Q: A glutamate on a strand of the target, the chaperone NapD from Ferrimonas, draws a cluster of light-chain side chains from an antibody Fv.

Target: MEHEYHVVSLVVHANPDKHQLVVEQLQQLSGAELVTHTKEHKYVVVIEGSTRQQVLDGIEAVQAMNGIVSTTLAYHQVDQLDSENAA

Starting Fv: VH: EVQLVESGGGLVKPGGSLRLSCAASGFTLNGYAMHWVRQAPGKGLEWVSSILVLLDLTYYADSVKGRFTISRDNSGNSLFLQMNSLRVEDTAVYYCARQPLPIGLRPPRTYSFNWGQGTLVTVSS VL: QSVLTQTPSASGTPGQRVTISCSGSRSNIGDYKVYWFQQFPGAAPQLLIYRNNNRPSGVPARFSGSKSDTSASLAISGLRSEDEAHYYCAATDSSEGFFVFGGGTKVTVL

Predicted complex (target, then binder):
Amino acid sequence: MEHEYHVVSLVVHANPDKHQLVVEQLQQLSGAELVTHTKEHKYVVVIEGSTRQQVLDGIEAVQAMNGIVSTTLAYHQVDQLDSENAA
Amino acid sequence: EVQLVESGGGLVKPGGSLRLSCAASGFTLNGYAMHWVRQAPGKGLEWVSSILVLLDLTYYADSVKGRFTISRDNSGNSLFLQMNSLRVEDTAVYYCARQPLPIGLRPPRTYSFNWGQGTLVTVSS
Amino acid sequence: QSVLTQTPSASGTPGQRVTISCSGSRSNIGDYKVYWFQQFPGAAPQLLIYRNNNRPSGVPARFSGSKSDTSASLAISGLRSEDEAHYYCAATDSSEGFFVFGGGTKVTVL
């Protein structure tokens, strides 16, 4: 039984002319959230999932999005979700 | 358990400076978004500043840009807000908060946006 | 002032459904997910809803959030006297740098 929780942060550079398209694509990607962005069209995106593969698939989906120039993986961590016996 | 304890508030004259601290325990600041949010007496919440520590990204509300600086202690687990050129309208309770969507870190059971108890800053002649 | 516009007050009797609205724009609620905070008098705010419609552990199911276009709503079904508090919506806004908060809604239980 898988009880792991995976989270990864991306800094995503996007084509400035495609901001709305990038946002729409991110909203459709399960487990992803656009957290904030800078004036230079860098986006801070969090991808989470219950398996490592779901998170990896999410990263690849972001990298393939129309309007994405580059993606930098900032952080990756595995969490384990416990039952009610956790602290 | 996650705890955030603000300190450094007090009475200061307009034009003065004050440094707020937020001591964090139960987690490390790296990999989280940390926020300062203020609330003037009888008013609503107003975002002030944020830092994404690992990414070295800082953000400021227009009302404080150029006057306030958010930072963290490299060897400790504390967040700071340096407030310069204070104005009467900066009078508020200042809260430190941790965003529940940590960049790369596990939440304990569920996402929570953790808040400290706040520290009062009064700017008055 | 408040980029997100909330109704300033709402009221109901115990057991009723109360809905709180939060109006924004494409640059905030349209593009970013919405958070709701509950604040009791004299206390710090607490997270009530994250990412539009998710409840953190410990938040009763009678609280629900939703989002449509550039507006968000918080509904309290089965209103209880302990629900009397201020409620704030929040979202990232691309022109403001990070979070913006609504002006708050005071919920009164009659």

How does the Fv sit?

A: All structures and outcomes here are computed, not measured. Numbering runs sequentially along each chain. Light Lys33, Tyr35 and Arg51 surround that glutamate, target Glu33, while light Tyr32 and Phe98 cover target Val35 and Thr36. The heavy loops reach target Tyr5, Val44 and Tyr75.

Q: Heavy Leu54 rests against target Tyr75. Is predicted binding weaker or stronger with L54H?

A: Much stronger, making this candidate the incumbent. His54 keeps Tyr75 and hydrogen-bonds to target Ser9, whose hydroxyl probably favors a polar partner. The pose shifts, costing some light-chain polar contacts but letting the heavy Ile103 and Gly104 backbones bond to target Glu48.

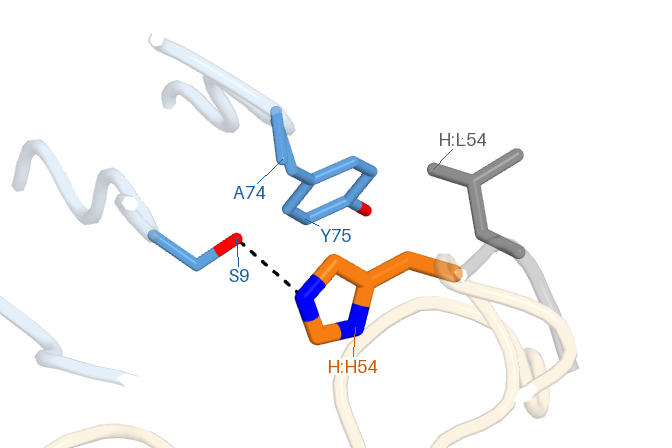
Heavy L54H, old side chain gray and new orange, with target Ser9, Ala74 and Tyr75 in blue. Only one of the repeated predictions is pictured each time, with dashes for its possible hydrogen bonds; the text goes by what most predictions agree on, which may be fewer bonds.

Q: Heavy Leu55 contacts target Val44 and Ala74, and light Arg26 grazes target Gln20. How do you classify L55H with R26L?

A: Affinity-reducing, by prediction. Light Leu26 meets Gln20, and heavy His55 takes the Ser9 bond from His54. The histidines may compete, though neither mutation is isolated.

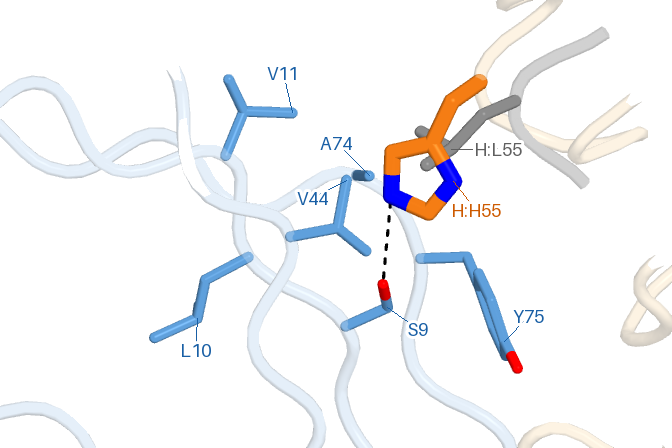
Heavy L55H near target Ser9, Val44, Ala74 and Tyr75.

Q: Heavy Leu57 skims target Val44, as light Arg26 does Gln20. With L57K and R26F, does predicted binding drop?

A: Yes, it drops. Neither replacement holds a contact, and light Thr92 loses its bond to the target Val35 backbone, suggesting a looser fit.

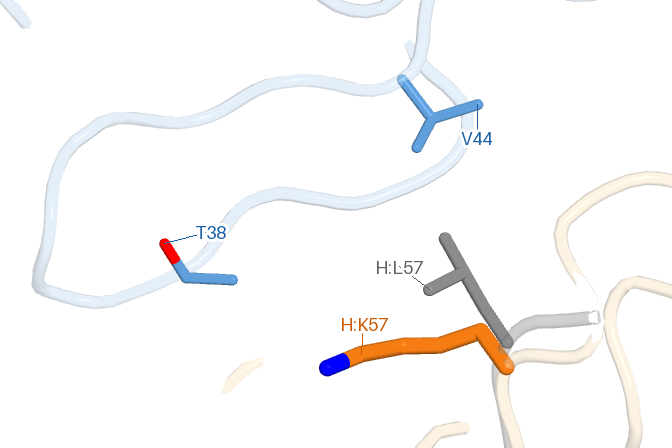
Heavy L57K near target Thr38 and Val44.

Q: Heavy Leu105 leans on target Glu48. Does L105P make the binder stick better?

A: No, modelled binding worsens. Pro105 only brushes target Tyr5, and heavy Ile103 loses its backbone bond to Glu48. Proline may constrain this version of the loop unfavorably.

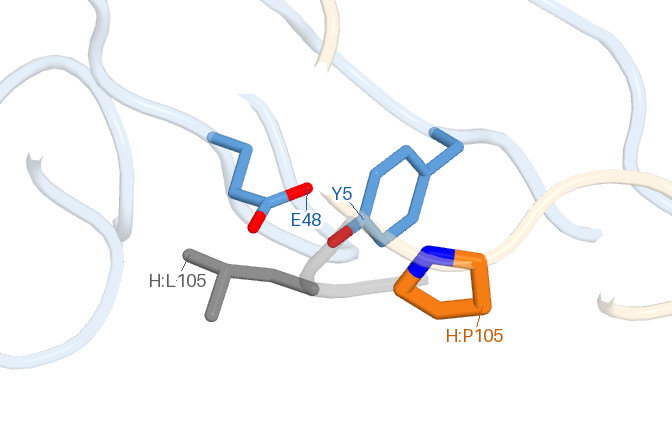
Heavy L105P near target Tyr5 and Glu48, with the old binder overlaid on the new pose.

Q: Light Asp93 has no lasting contact, while light Phe98 covers target Val35 and Thr36. Does D93K with F98K retain, exceed or fall short of the incumbent's predicted binding?

A: It falls far short, with no reliable placement on the target. Lysine likely suits that patch poorly, but either mutation could be responsible.

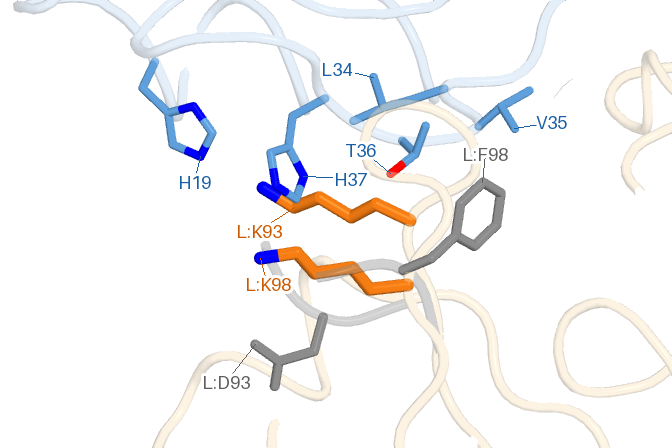
Light F98K and D93K overlaid on the earlier pose, near target Val35, Thr36 and His37.

Q: Heavy His54 bonds to target Ser9 and touches Tyr75. Weaker or stronger with H54F?

A: Weaker, in the prediction. The pose shifts and Phe54 adds contact with target Val44 and Ala74, but cannot hydrogen-bond to Ser9. That bond apparently outweighs extra packing.

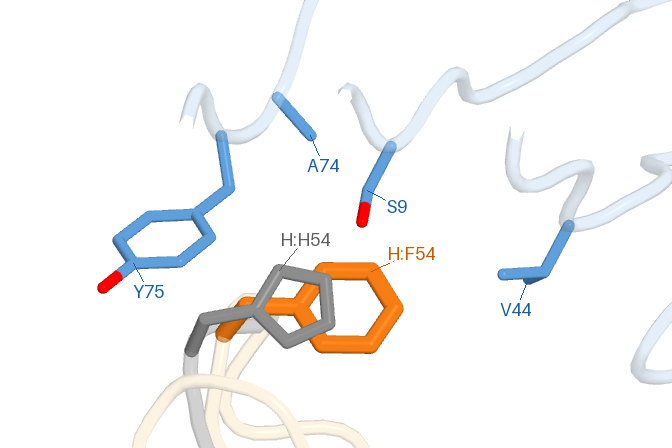
Heavy H54F among target Ser9, Val44, Ala74 and Tyr75.

Q: Heavy Leu55 meets target Val44 and Ala74; heavy Ile103 lies along target Gly31 to Glu33 and bonds to Glu48. How does L55W with I103K classify?

A: Strongly affinity-reducing, as computed. No dependable pose emerges, so crowding by tryptophan or a misplaced lysine charge are only guesses.

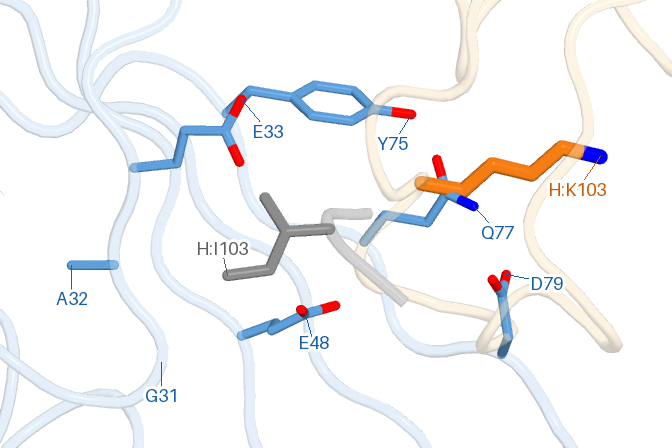
Heavy I103K overlaid on the earlier pose, near target Glu33 and Glu48.

Q: Heavy Leu101 touches target Val46. Does predicted binding drop with L101F?

A: Yes, it drops. Phe101 keeps Val46 and adds target Val35, so the contacts leave the loss unexplained.

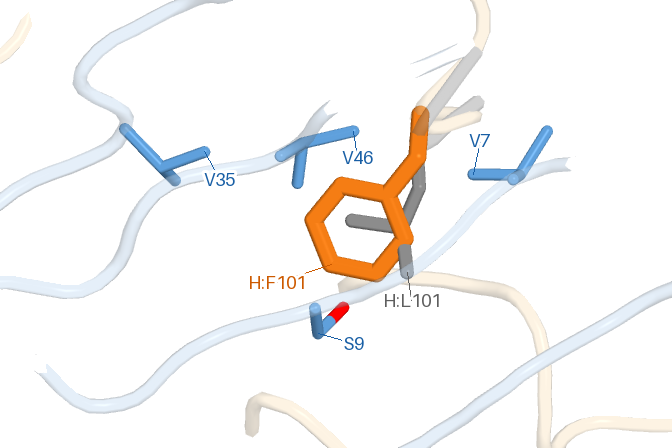
Heavy L101F beside target Val35 and Val46.

Q: Light Gly30 grazes target Gln27, and light Asp93 holds no contact. Do G30N and D93R improve binding?

A: No, it is predicted to be far worse. Asn30 makes a backbone bond to Gln27, Arg93 finds no partner, and the pose shifts, pulling light Ser94 off target His37. Both candidates with a positive charge at light 93 fare badly, though each carries another mutation.

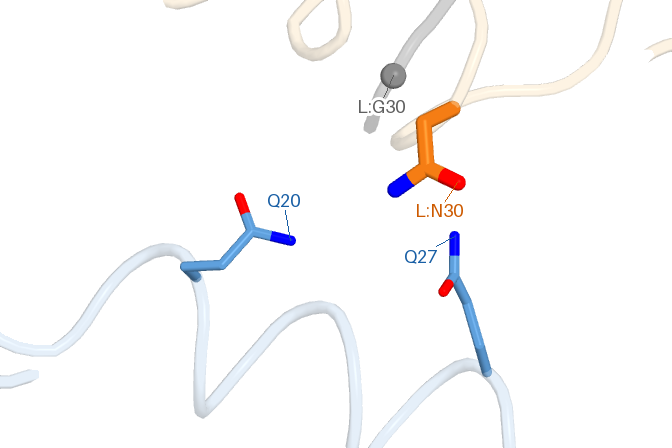
Light G30N near target Gln20 and Gln27.

Q: Heavy Leu57 skims target Val44, and light Gly97 skims target Thr36. How does L57M with G97S compare with the incumbent?

A: Its modelled binding falls short. Met57 settles against Val44, but Ser97 makes no stable contact and light Thr92 loses its Val35 backbone bond. Serine may disturb that light loop.

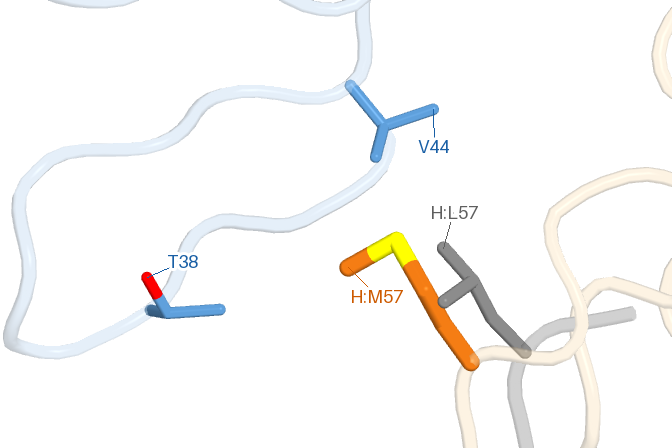
Heavy L57M near target Thr38 and Val44.

Q: Heavy Gly31 brushes target Tyr75 and Gln77, and heavy Pro102 sits on target Tyr5 and Val7. Weaker or stronger with G31P and P102V?

A: Stronger, by prediction, and the pair becomes the incumbent. Pro31 reaches target Val7 and Val46, while Val102 meets target Val46 and Glu48. Compact nonpolar side chains plausibly suit these valines, though the credit cannot be divided.

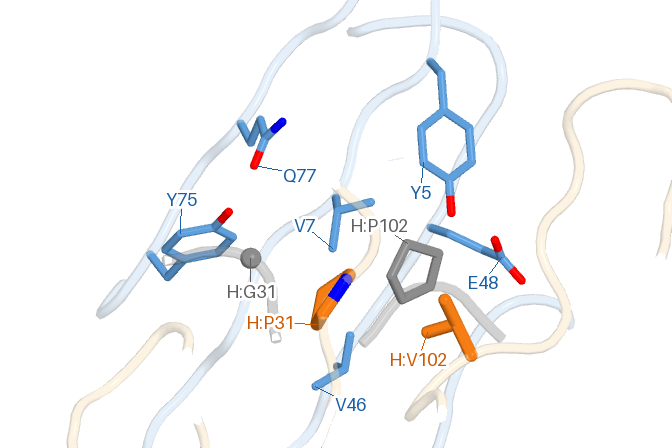
Heavy G31P and P102V near target Tyr5, Val7, Val46 and Glu48.

Q: Heavy Arg106 touches target Tyr5 and Leu81 and forms a salt bridge with Asp79. How do you classify R106K?

A: Neutral in the model, so the incumbent stays. Lys106 merely grazes Leu81, suggesting the salt bridge contributes little.

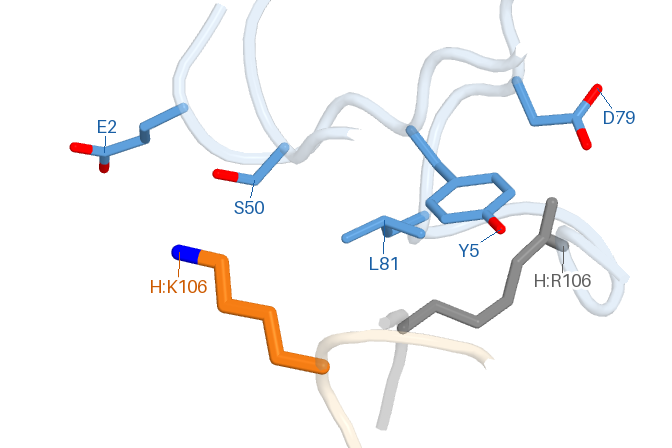
Heavy R106K near target Tyr5, Asp79 and Leu81.

Q: Light Phe98 covers target Val35 and Thr36. Does predicted binding drop with F98S?

A: Yes, it drops. Ser98 holds neither, and light Ser94 loses its bond to target His37. The patch appears to need a large hydrophobic cover.

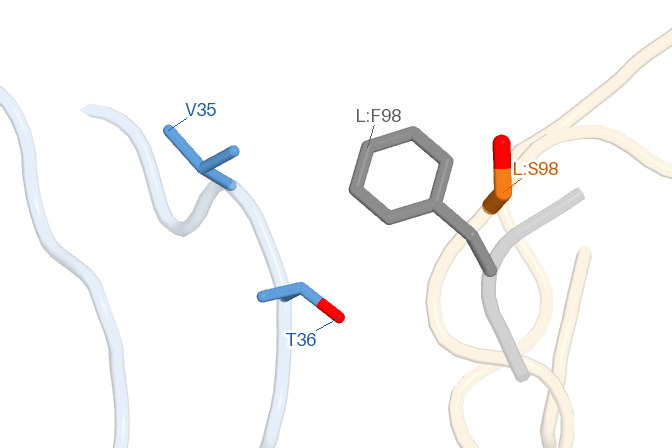
Light F98S beside target Val35 and Thr36.

Q: Heavy His54 bonds to target Ser9, and heavy Arg106 pairs with target Asp79. Do H54L and R106P help binding?

A: No, computed binding is far worse. Leu54 keeps only target Tyr75, and Pro106 only target Tyr5. Given the earlier results at 54, the lost Ser9 bond is the likelier cause, though proline may contribute.

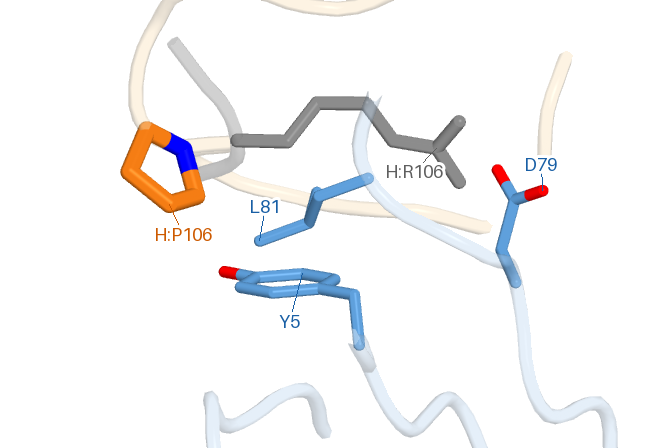
Heavy R106P near target Tyr5, Asp79 and Leu81.

Q: Heavy Leu105 now contacts target Tyr5, Glu48 and Gly49, with a backbone bond to Glu48. Does L105P retain, exceed or fall short of this incumbent's predicted binding?

A: It exceeds it and is carried forward. Pro105 nestles against target Tyr5 and Leu81, and heavy Gly104 gains a backbone bond to Tyr5. The same mutation hurt before heavy Pro31 and Val102 arrived, so they probably position the loop where proline fits.

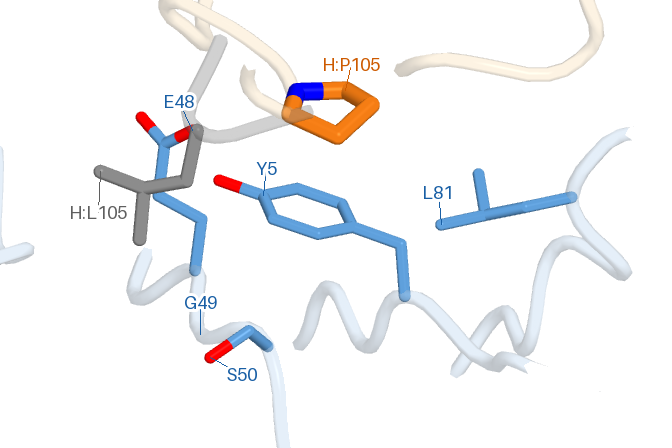
Heavy L105P near target Tyr5, Glu48 and Leu81.

Q: Heavy Gly104 bonds through its backbone to target Tyr5 and Glu48. Weaker or stronger with G104W?

A: Weaker, as modelled. Trp104 keeps only the Glu48 bond, the pose shifts, and heavy Pro105 leaves target Tyr5 and Leu81. The loop likely needs glycine's small size or flexibility.

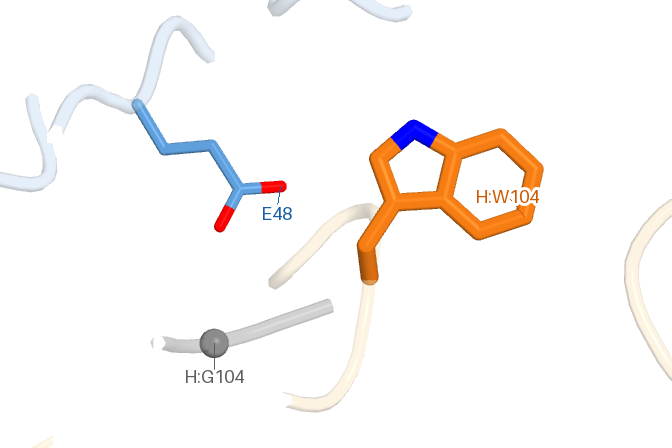
Heavy G104W near target Glu48, with the old binder overlaid on the new pose.

Q: Light Gly97 has no persistent target contact. How does G97I classify?

A: Strongly affinity-reducing, by prediction, with no trustworthy pose. Glycine may permit a loop shape that side chains disrupt, which would also fit the serine candidate.

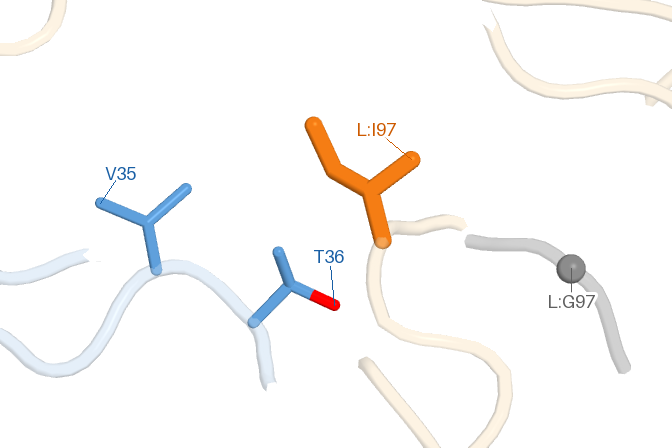
Light G97I overlaid on the earlier pose, near target Val35 and Thr36.

Q: Heavy Thr110 holds no contact, and light Ser94 bonds to target His37. Does predicted binding drop with T110D and S94G?

A: No, it holds steady, and the incumbent stays. Asp110 finds no partner and Gly94 only skims target Thr36 to Lys39, so the serine's bond seems dispensable.

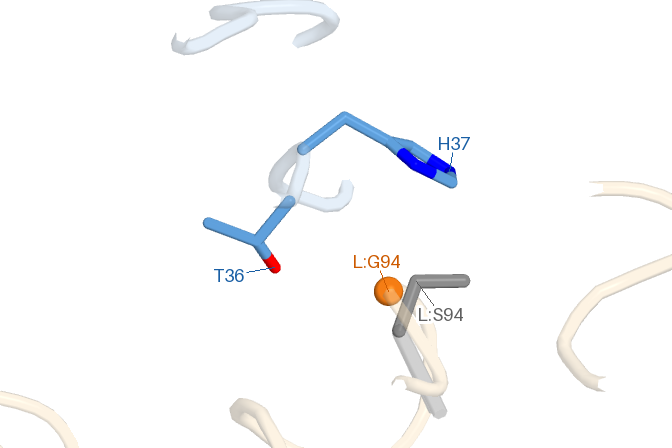
Light S94G near target Thr36 and His37.

Q: Which design is best overall?

A: The one carrying heavy G31P, L54H, P102V and L105P, confidently modelled and predicted to bind far better than the start.

Final Fv: VH: EVQLVESGGGLVKPGGSLRLSCAASGFTLNPYAMHWVRQAPGKGLEWVSSILVHLDLTYYADSVKGRFTISRDNSGNSLFLQMNSLRVEDTAVYYCARQPLVIGPRPPRTYSFNWGQGTLVTVSS VL: QSVLTQTPSASGTPGQRVTISCSGSRSNIGDYKVYWFQQFPGAAPQLLIYRNNNRPSGVPARFSGSKSDTSASLAISGLRSEDEAHYYCAATDSSEGFFVFGGGTKVTVL

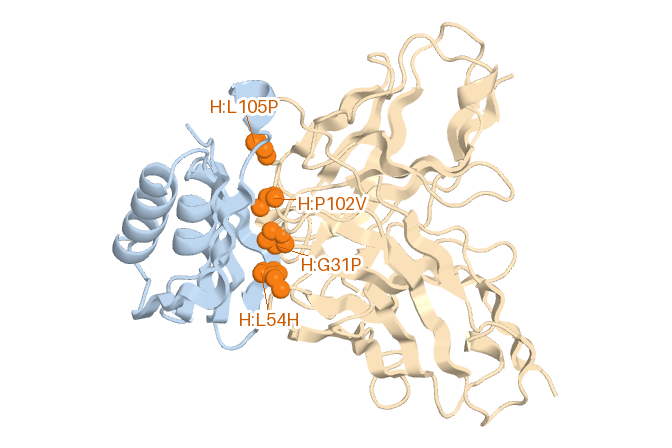
The final complex, target pale blue and binder pale orange, with side chains that differ from the start as orange spheres.

Q: What does this target want from a binder?

A: The predictions favor histidine at heavy 54, bonding to target Ser9 beside Tyr75, with heavy Leu55 on target Val44 and Ala74. They favor compact heavy Pro31 and Val102 around target Val7 and, with those in place, Pro105 against target Tyr5 and Leu81. The heavy Ile103 and Gly104 backbones bond to target Glu48.

On the light chain, they favor aromatic Phe98 over target Val35 and Thr36. Light Tyr32 shares that strand, and Lys33 and Arg51 pair with target Glu33, though these three go untested.

They disfavor purely hydrophobic residues at heavy 54, bulk at heavy 101 or 104, replacing light Gly97 and, less certainly, positive charge at light 93. Added contacts alone do not ensure better predicted binding.